# Reading a minibinder's interface with a hydrogenase maturation protease

Our target was a bacterial hydrogenase maturation protease: MRVIVAGVGYRNLRDHSVGVAVVDRLEARAWPADVVVEDLSYNPIAVVQRLEDEPAARRFERAVVVAAVERGRGPGTVTAYCWDGVLPGDDEIQRAVTEAVTGVIALDNTLIVTRHFGALPDEVIVVEVEPAVHEFGETFSDAVAAVFDSVCELVAGLATAAGAAAQLPRAPLGGPVSAGLRVR

Our starting point was a minibinder of 92 residues: MNQYKIIVLEKYLEGYPNIDKNVVKYVREFIAYVKEVLAKSGKPDDEVVFSKEVLKKLEKYKKKIKKHIEKNKDDKENSHAYKVIAEPIDHF

Predicted complex (target, then binder):
């Protein structure tokens, strides 16, 4: 099974660097030939092209995407789910495309744009980390630092487990309203 | 960036093959012209500044495209396609 582990975020933005930091940590490991670990923290339109550049016989079948995103869950909350792939309404899709064209990089616009243009595999697992801070800097908040190692192991397990998606709640973008995966 | 706007337009033309042929024609001509301007500039896409002459020609294309979209205002089946094509064009 071809799997991409994708980090989305910004370097030097404290908690909002967590997706990139997970990729940096996991790139140092040995992976099966079918698992690719990449920083996709660039223009979502370019991410569409990157995913489409895989030969038809080698297209990814699973994407495991990790990012910090503000959902109001409390800092350091880790939420893992299998995205149901249901796109939002047309106005929200158009806003995501416009944001991408202007250079905004976020988990939601990356997923919306890549799904909208048909570049994502059917199996998309999302690992969201609730940030405590949004500011320049190299260090995590205490809340995100406390869960970082556990997030790395969760993402690694989801990349290699054959039934990973079946073990997670299936949910719309943003995940189950009242459920989160507690990782310590 | 100009290249990402072009990519989006190309995706929408591919995804909506049954829209008005004149809209397709003028969007393709617009794309070809912008690609020509970017290639001749010799600069990175984010450093290109369009001259007055280029901006004038872009406005002519935008007007042609908008005219043909308006002629199709009653085409409810393709109304979304015309909306998403017009959006990137307005940001050049």
């Amino acid at each position: 099974m071809r799997v991409i582990v994708a980090g989305v975020g910004y370097r030097n933005l404290r908690d909002h660097s967590v997706g990139v930091a997970v990729v940096d940590r996991l790139e140092a490991r040995a992976w099966p030939a079918d698992v690719v670990v990449e920083d996709l923290s660039y223009n979502p339109i370019a991410v569409v092209q990157r995913l489409e550049d895989e030969p038809a016989a080698r297209r990814f079948e699973r994407a495991v995407v990790v990012a910090a995103v503000e959902r109001g869950r409390g800092p350091g909350t880790v939420t893992a789910y299998c995205w149901d792939g249901v796109l939002p309404g047309d106005d929200e899709i158009q806003r995501a495309v416009t944001e991408a064209v202007t250079g905004v990089i976020a988990l939601d616009n990356t997923l919306i744009v890549t799904r909208h243009f048909g570049a994502l595999p059917d199996e998309v697992i999302v690992v969201e980390v609730e940030p405590a801070v949004h500011e320049f800097g190299e260090t995590f908040s205490d809340a995100v630092a406390a869960v970082f190692d556990s997030v790395c192991e969760l993402v690694a397990g989801l990349a290699t487990a054959a039934g990973a998606a079946a073990q997670l709640p299936r949910a719309p973008l943003g995940g189950p309203v009242s459920a989160g995966l507690r990782v310590r | 960036m100009n290249q990402y706007k072009i990519i989006v337009l190309e995706k929408y033309l591919e995804g909506y093959p049954n829209i008005d042929k004149n809209v397709v024609k003028y969007v393709r001509e617009f794309i070809a012209y912008v690609k020509e301007v970017l290639a001749k500039s010799g600069k990175p896409d984010d450093e290109v500044v369009f001259s007055k002459e280029v901006l004038k020609k872009l406005e002519k294309y935008k007007k042609k495209i908008k005219k043909h979209i308006e002629k199709n205002k009653d085409d409810k089946e393709n109304s979304h396609a015309y909306k998403v094509i017009a959006e990137p064009i307005d940001h050049f």

The site was a largely helical surface, met by two binder helices. Helix 1 lay along a hydrophobic stretch formed by the target's I45, V97, V101 and F117, and also reached E52 and H116. Helix 4 faced a more polar stretch, the target's D90, D91, Q94 and T98.

Every structure and binding effect here was computed, and none was measured. Each mutant was built on the best design so far, which we will call the incumbent, and compared with it.

## V8I/V84H

We began with a mutation in each contact helix. The binder's V8 rested against the target's I45, V97 and F117, while its V84 only grazed target Q94.

The mutant ranked lower and was set aside. It could not be placed reliably on the target, so we had no new contacts to read and no way to divide the blame.

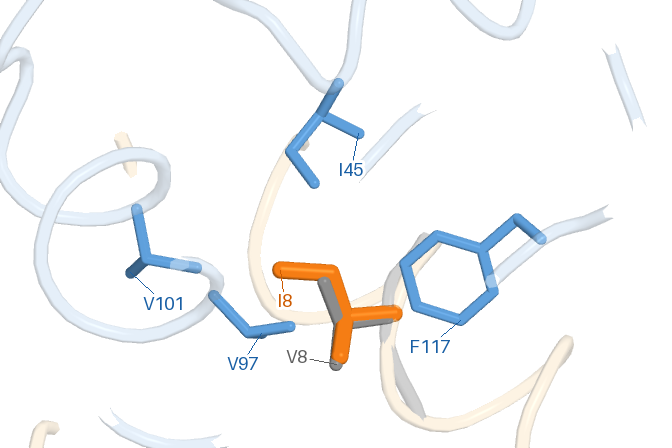
V8I laid onto the earlier pose near target I45, V97, V101 and F117, with the old side chain gray, the new one orange and target residues blue. Throughout, dashed lines are the polar contacts of just the one model drawn; only those that persist from model to model count as bonds in the text.

## H80L/K83R

Both of these mutations fell in helix 4, where H80 leaned on the target's D90 and K83 formed a salt bridge with the target's D91.

Predicted binding was improved, and this mutant became the incumbent. L80 touched target I93 and Q94 as well as D90. R83 kept the salt bridge and also lay against Q94, donating a hydrogen bond. Leucine plausibly suited the nonpolar I93, and arginine's broad guanidinium group can serve several partners, but the credit belonged to the pair.

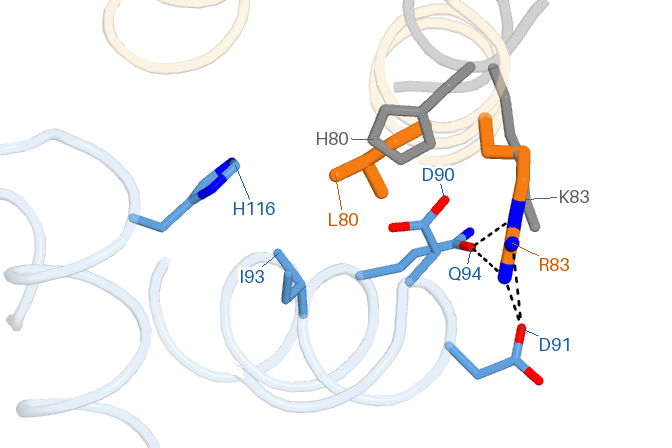
H80L and K83R beside target D90, D91, I93, Q94 and H116.

## K5Y/Y12H

Back on helix 1, K5 touched the target's V101. The binder's Y12 lay against target H116 and F117 and hydrogen-bonded to the histidine.

Predicted binding was essentially unchanged, so the incumbent stayed. Y5 still met V101, and H12 reproduced the tyrosine's contacts, hydrogen bond included. One polar aromatic ring could apparently stand in for another.

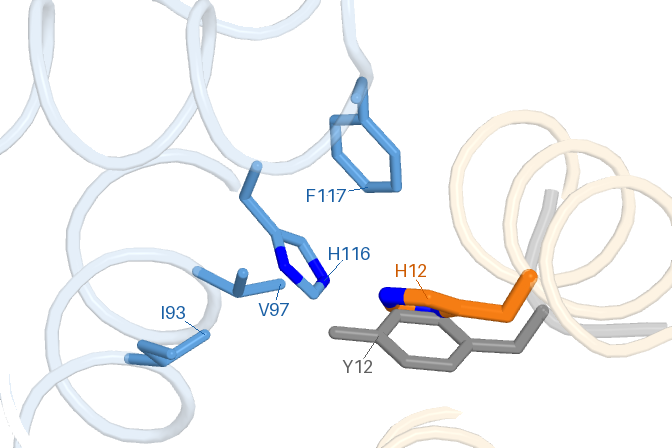
Y12H with target I93, V97, H116 and F117.

## V8W

Here the largest side chain replaced the binder's V8, which in the incumbent sat among target I45, V97 and V101.

The mutant was predicted to bind more weakly, and valine remained. Yet tryptophan kept those neighbors and added target A100, V113 and F117. Notice that touching more did not mean fitting better. The bulky ring may have introduced strain, although the contacts alone did not explain the loss.

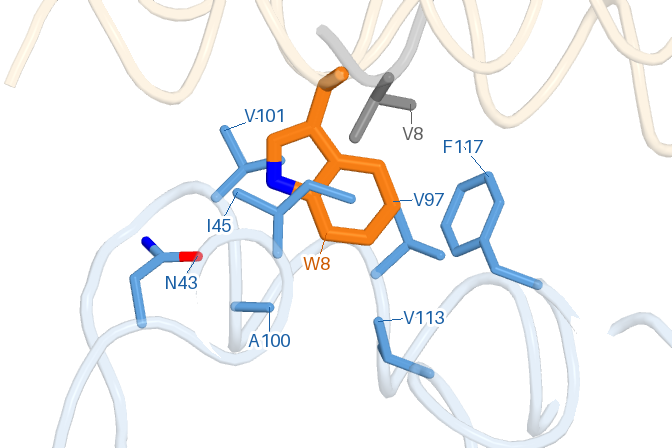
V8W among target N43, I45, V97, A100, V101, V113 and F117.

## L80E

This mutation put a negative charge on helix 4, where L80 had been in contact with the target's D90, I93 and Q94.

It ranked far lower and was dropped. No dependable model of the complex emerged, so we could only infer a cause: a carboxylate would probably be repelled by D90 and make a poor partner for I93.

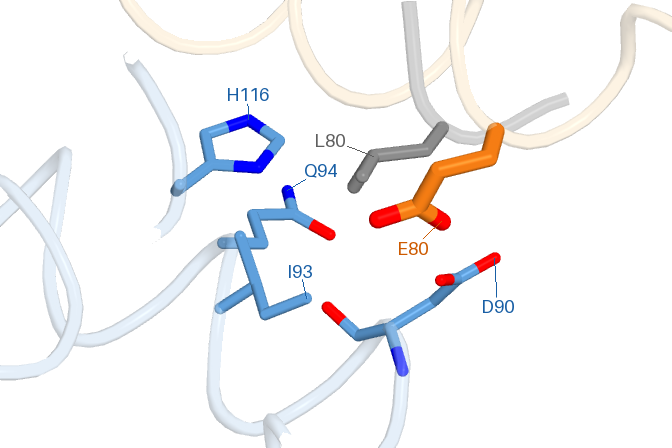
L80E laid onto the earlier pose, near target D90, I93, Q94 and H116.

## G15K

Farther along helix 1, G15 had no lasting contact with the target. This mutant gave it the long, positively charged side chain of lysine.

The mutation was predicted to strengthen binding greatly, and it joined H80L/K83R in the incumbent. K15 lay against target H116 and hydrogen-bonded to its backbone, while the binder's Y16 also gained a hydrogen bond to that residue. Lysine seemed to extend the interface from an unused position. Replacing a flexible glycine may also have steadied the helix.

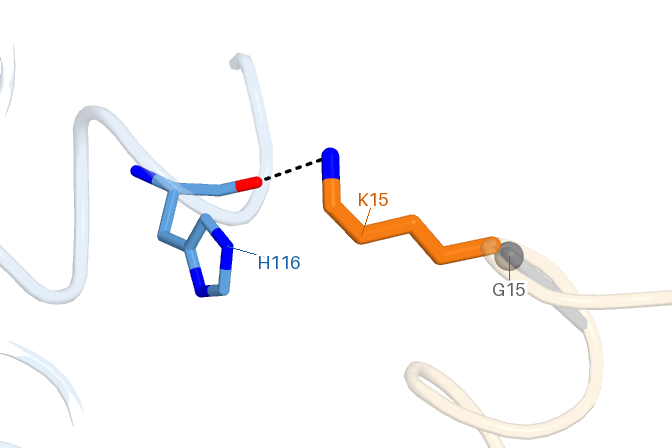
G15K next to target H116.

## L80Y

We returned to the binder's L80, now touching target D90 and I93, with tyrosine as the replacement.

Predicted binding was sharply reduced, so leucine was retained. The binder shifted on the target, and Y80 ended up hydrogen-bonded to target R71 and D108 and pressed against E92 and L173. Meanwhile, helix 1 lost contacts with target A46, V48 and V101. Perhaps the ring did not fit the leucine's place, and its new partners could not repay the disruption.

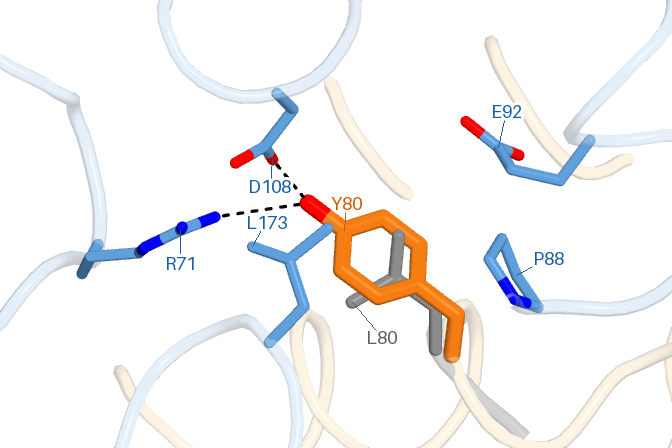
L80Y with the old binder laid onto the new pose, near target R71, P88, E92, D108 and L173.

## L80A/E87L

Two residues of helix 4 changed together. L80 met target D90 and I93, while E87 hydrogen-bonded to target Q94 and T98 and rested against Q94.

This pair was expected to reduce affinity substantially and was not kept. A80 made no consistent contact, and L87, whose side chain cannot hydrogen-bond, merely brushed Q94. Helix 4 had given up both nonpolar and polar contacts, and either loss could have dominated.

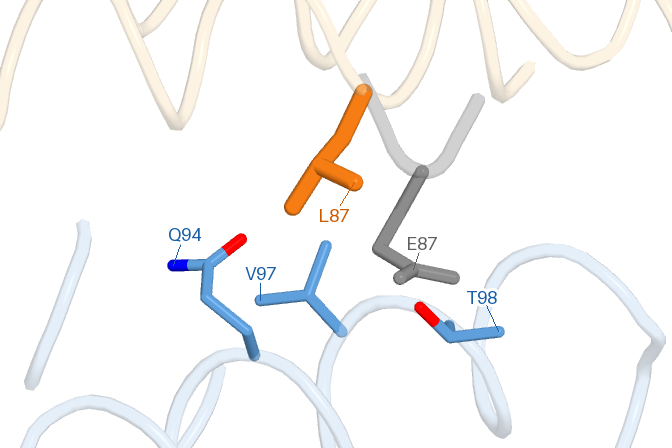
E87L facing target Q94, V97 and T98.

## K15R

Next came an exchange of one positive residue for another. The binder's K15 lay along target H116 and bonded to its backbone.

Arginine ranked lower, leaving lysine in place. R15 preserved both interactions and even added a hydrogen bond to H116, so the contacts offered no explanation. Evidently, positive charge and the removal of glycine were not the whole story at this position.

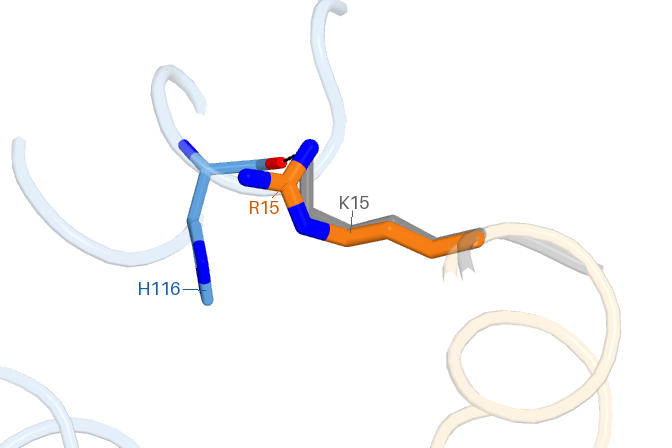
K15R alongside target H116.

## P88V

The binder's P88 sat in helix 4, in only glancing contact with target V101. It was changed to valine.

This mutant was predicted to bind more tightly and took over as the incumbent. V88 itself had no regular partner on the target. Elsewhere, binder V8 gained contact with target V97, and binder L80 and V84 with target Q94, although some contacts were lost, including the hydrogen bond from binder Y16. Because proline interrupts a helix's backbone hydrogen bonds, the benefit may have come indirectly, through a better-formed helix 4.

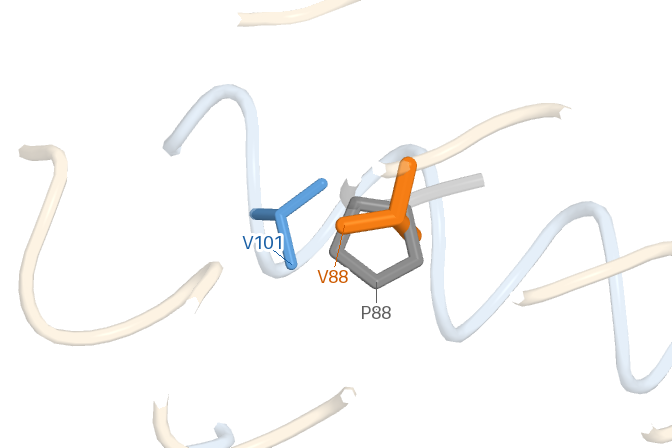
P88V near target V101.

## Y12V/E87H

This mutant altered both helices. The binder's Y12 hydrogen-bonded to target H116 and touched both H116 and F117; its E87 hydrogen-bonded to target Q94 and T98.

The combination ranked far below the incumbent and was discarded. V12 reached only F117, and H87 touched Q94 without the glutamate's hydrogen bonds. Losing polar contacts on both helices was a likely cause, though we could not tell how much each mutation cost.

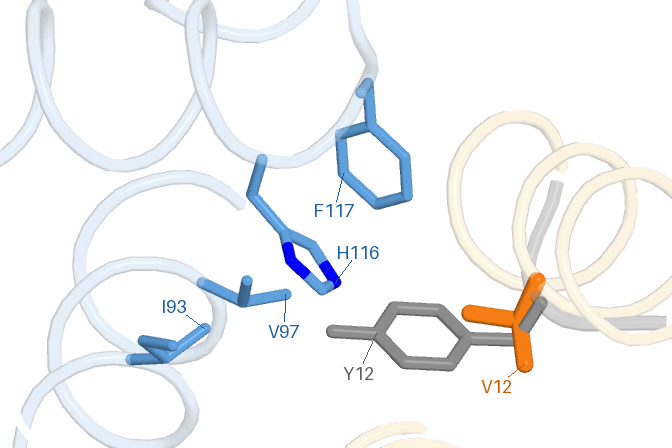
Y12V beside target I93, V97, H116 and F117.

## K5V

On helix 1, K5 rested on the target's V101. What happened when the shorter valine took its place?

The mutant ranked about level with the incumbent, which was retained. V5 scarcely reached V101. Together with the earlier mutant containing K5Y, this suggested that little depended on that contact.

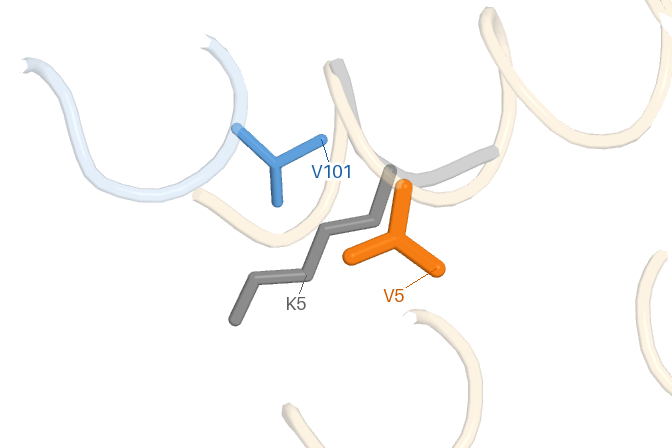
K5V opposite target V101.

## L55K

This mutation replaced a hydrophobic residue with a charged one in helix 3, where L55 had no sustained contact with the target.

Predicted binding stayed about the same, and the mutation was not adopted. K55 did not engage the target either, which probably explained the indifference.

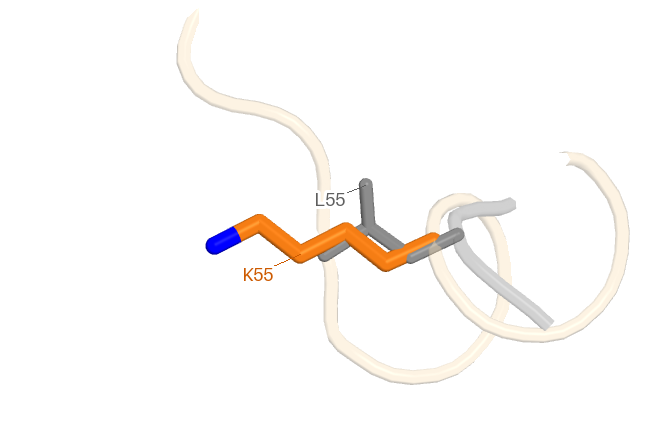
L55K, with no target residue close enough to draw.

## Y12N

This time the binder's Y12 changed alone. Its ring had lain against target H116 and F117, with a hydrogen bond to H116.

Asparagine was predicted to weaken binding, so tyrosine stayed. N12 lost H116 and only skimmed F117. Recall that histidine had kept both partners in a tolerated pair, whereas valine had not in a costly one. Polarity alone seemed insufficient without the reach and surface of a ring.

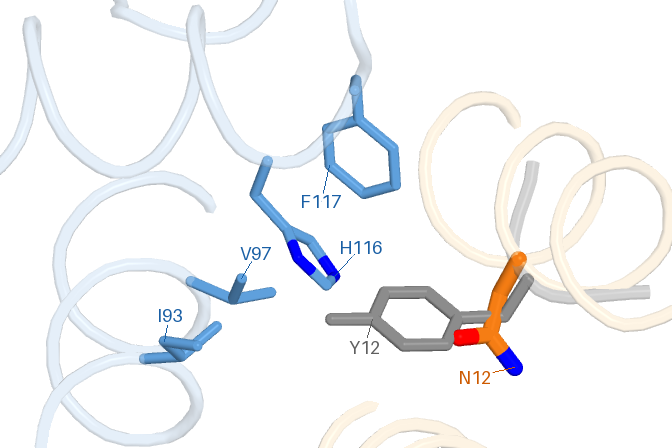
Y12N near target I93, V97, H116 and F117.

## F30M/R83Q

F30, in helix 2, made no persistent target contact. R83, in helix 4, formed a salt bridge with target D91 and both touched and hydrogen-bonded to target Q94.

Predicted binding was reduced, and the incumbent held. Q83 hydrogen-bonded to D91 and Q94, but a neutral amide could not keep the salt bridge. The binder's E87 also lost its hydrogen bonds to the target. The missing charge was a plausible cause, though M30, still away from the interface, might have affected the fold.

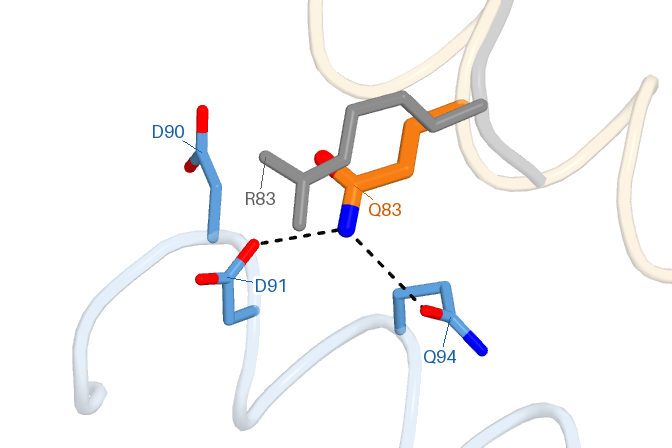
R83Q with target D90, D91 and Q94.

## V8L/Y16R

The binder's V8 nestled among target I45, V97 and V101. Its Y16, in the loop after helix 1, made only marginal contact with target H116.

These mutations were expected to reduce affinity and were left behind. L8 added target F117 to the valine's partners, and R16 remained at the fringe of H116, but binder K15 lost its hold on that histidine. Either a bulkier residue 8 or a second positive charge beside K15 could have dislodged it.

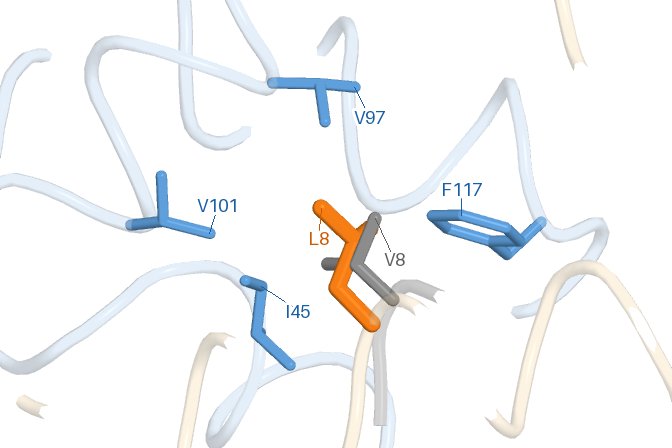
V8L among target I45, V97, V101 and F117.

## G15K/H80L/K83R/P88V

The best design overall carried these four mutations. It ranked far higher than the start, and its interface was predicted with confidence.

Its sequence was: MNQYKIIVLEKYLEKYPNIDKNVVKYVREFIAYVKEVLAKSGKPDDEVVFSKEVLKKLEKYKKKIKKHIEKNKDDKENSLAYRVIAEVIDHF

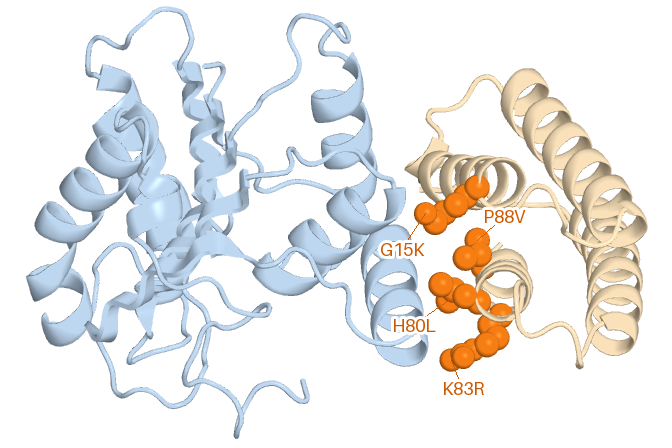
The final complex, with the target pale blue, the binder pale orange and the side chains that differ from the start as orange spheres.

So what did this target want from a binder? On helix 1, the predictions favored a compact valine at position 8, against target I45, V97 and V101. They also favored a hydrogen-bonding ring at 12 and lysine at 15, both meeting target H116. Binder Y4 and I7 covered target I45, and binder K11 paired with target E52, though these three were never varied. Positions 5 and 55 appeared tolerant.

On helix 4, the predictions favored leucine at 80 against target I93, arginine at 83 for target D91 and Q94, glutamate at 87 for target Q94 and T98, and valine over proline at 88. The evidence for 83 and 87 came only from paired mutations.

The computed rankings argued against larger residues at 8, small ones at 12, arginine at 15, glutamate or tyrosine at 80, and giving up the salt bridge or hydrogen bonds of helix 4. They favored side chains whose size and chemistry matched their neighbors, even over some that touched more of the target.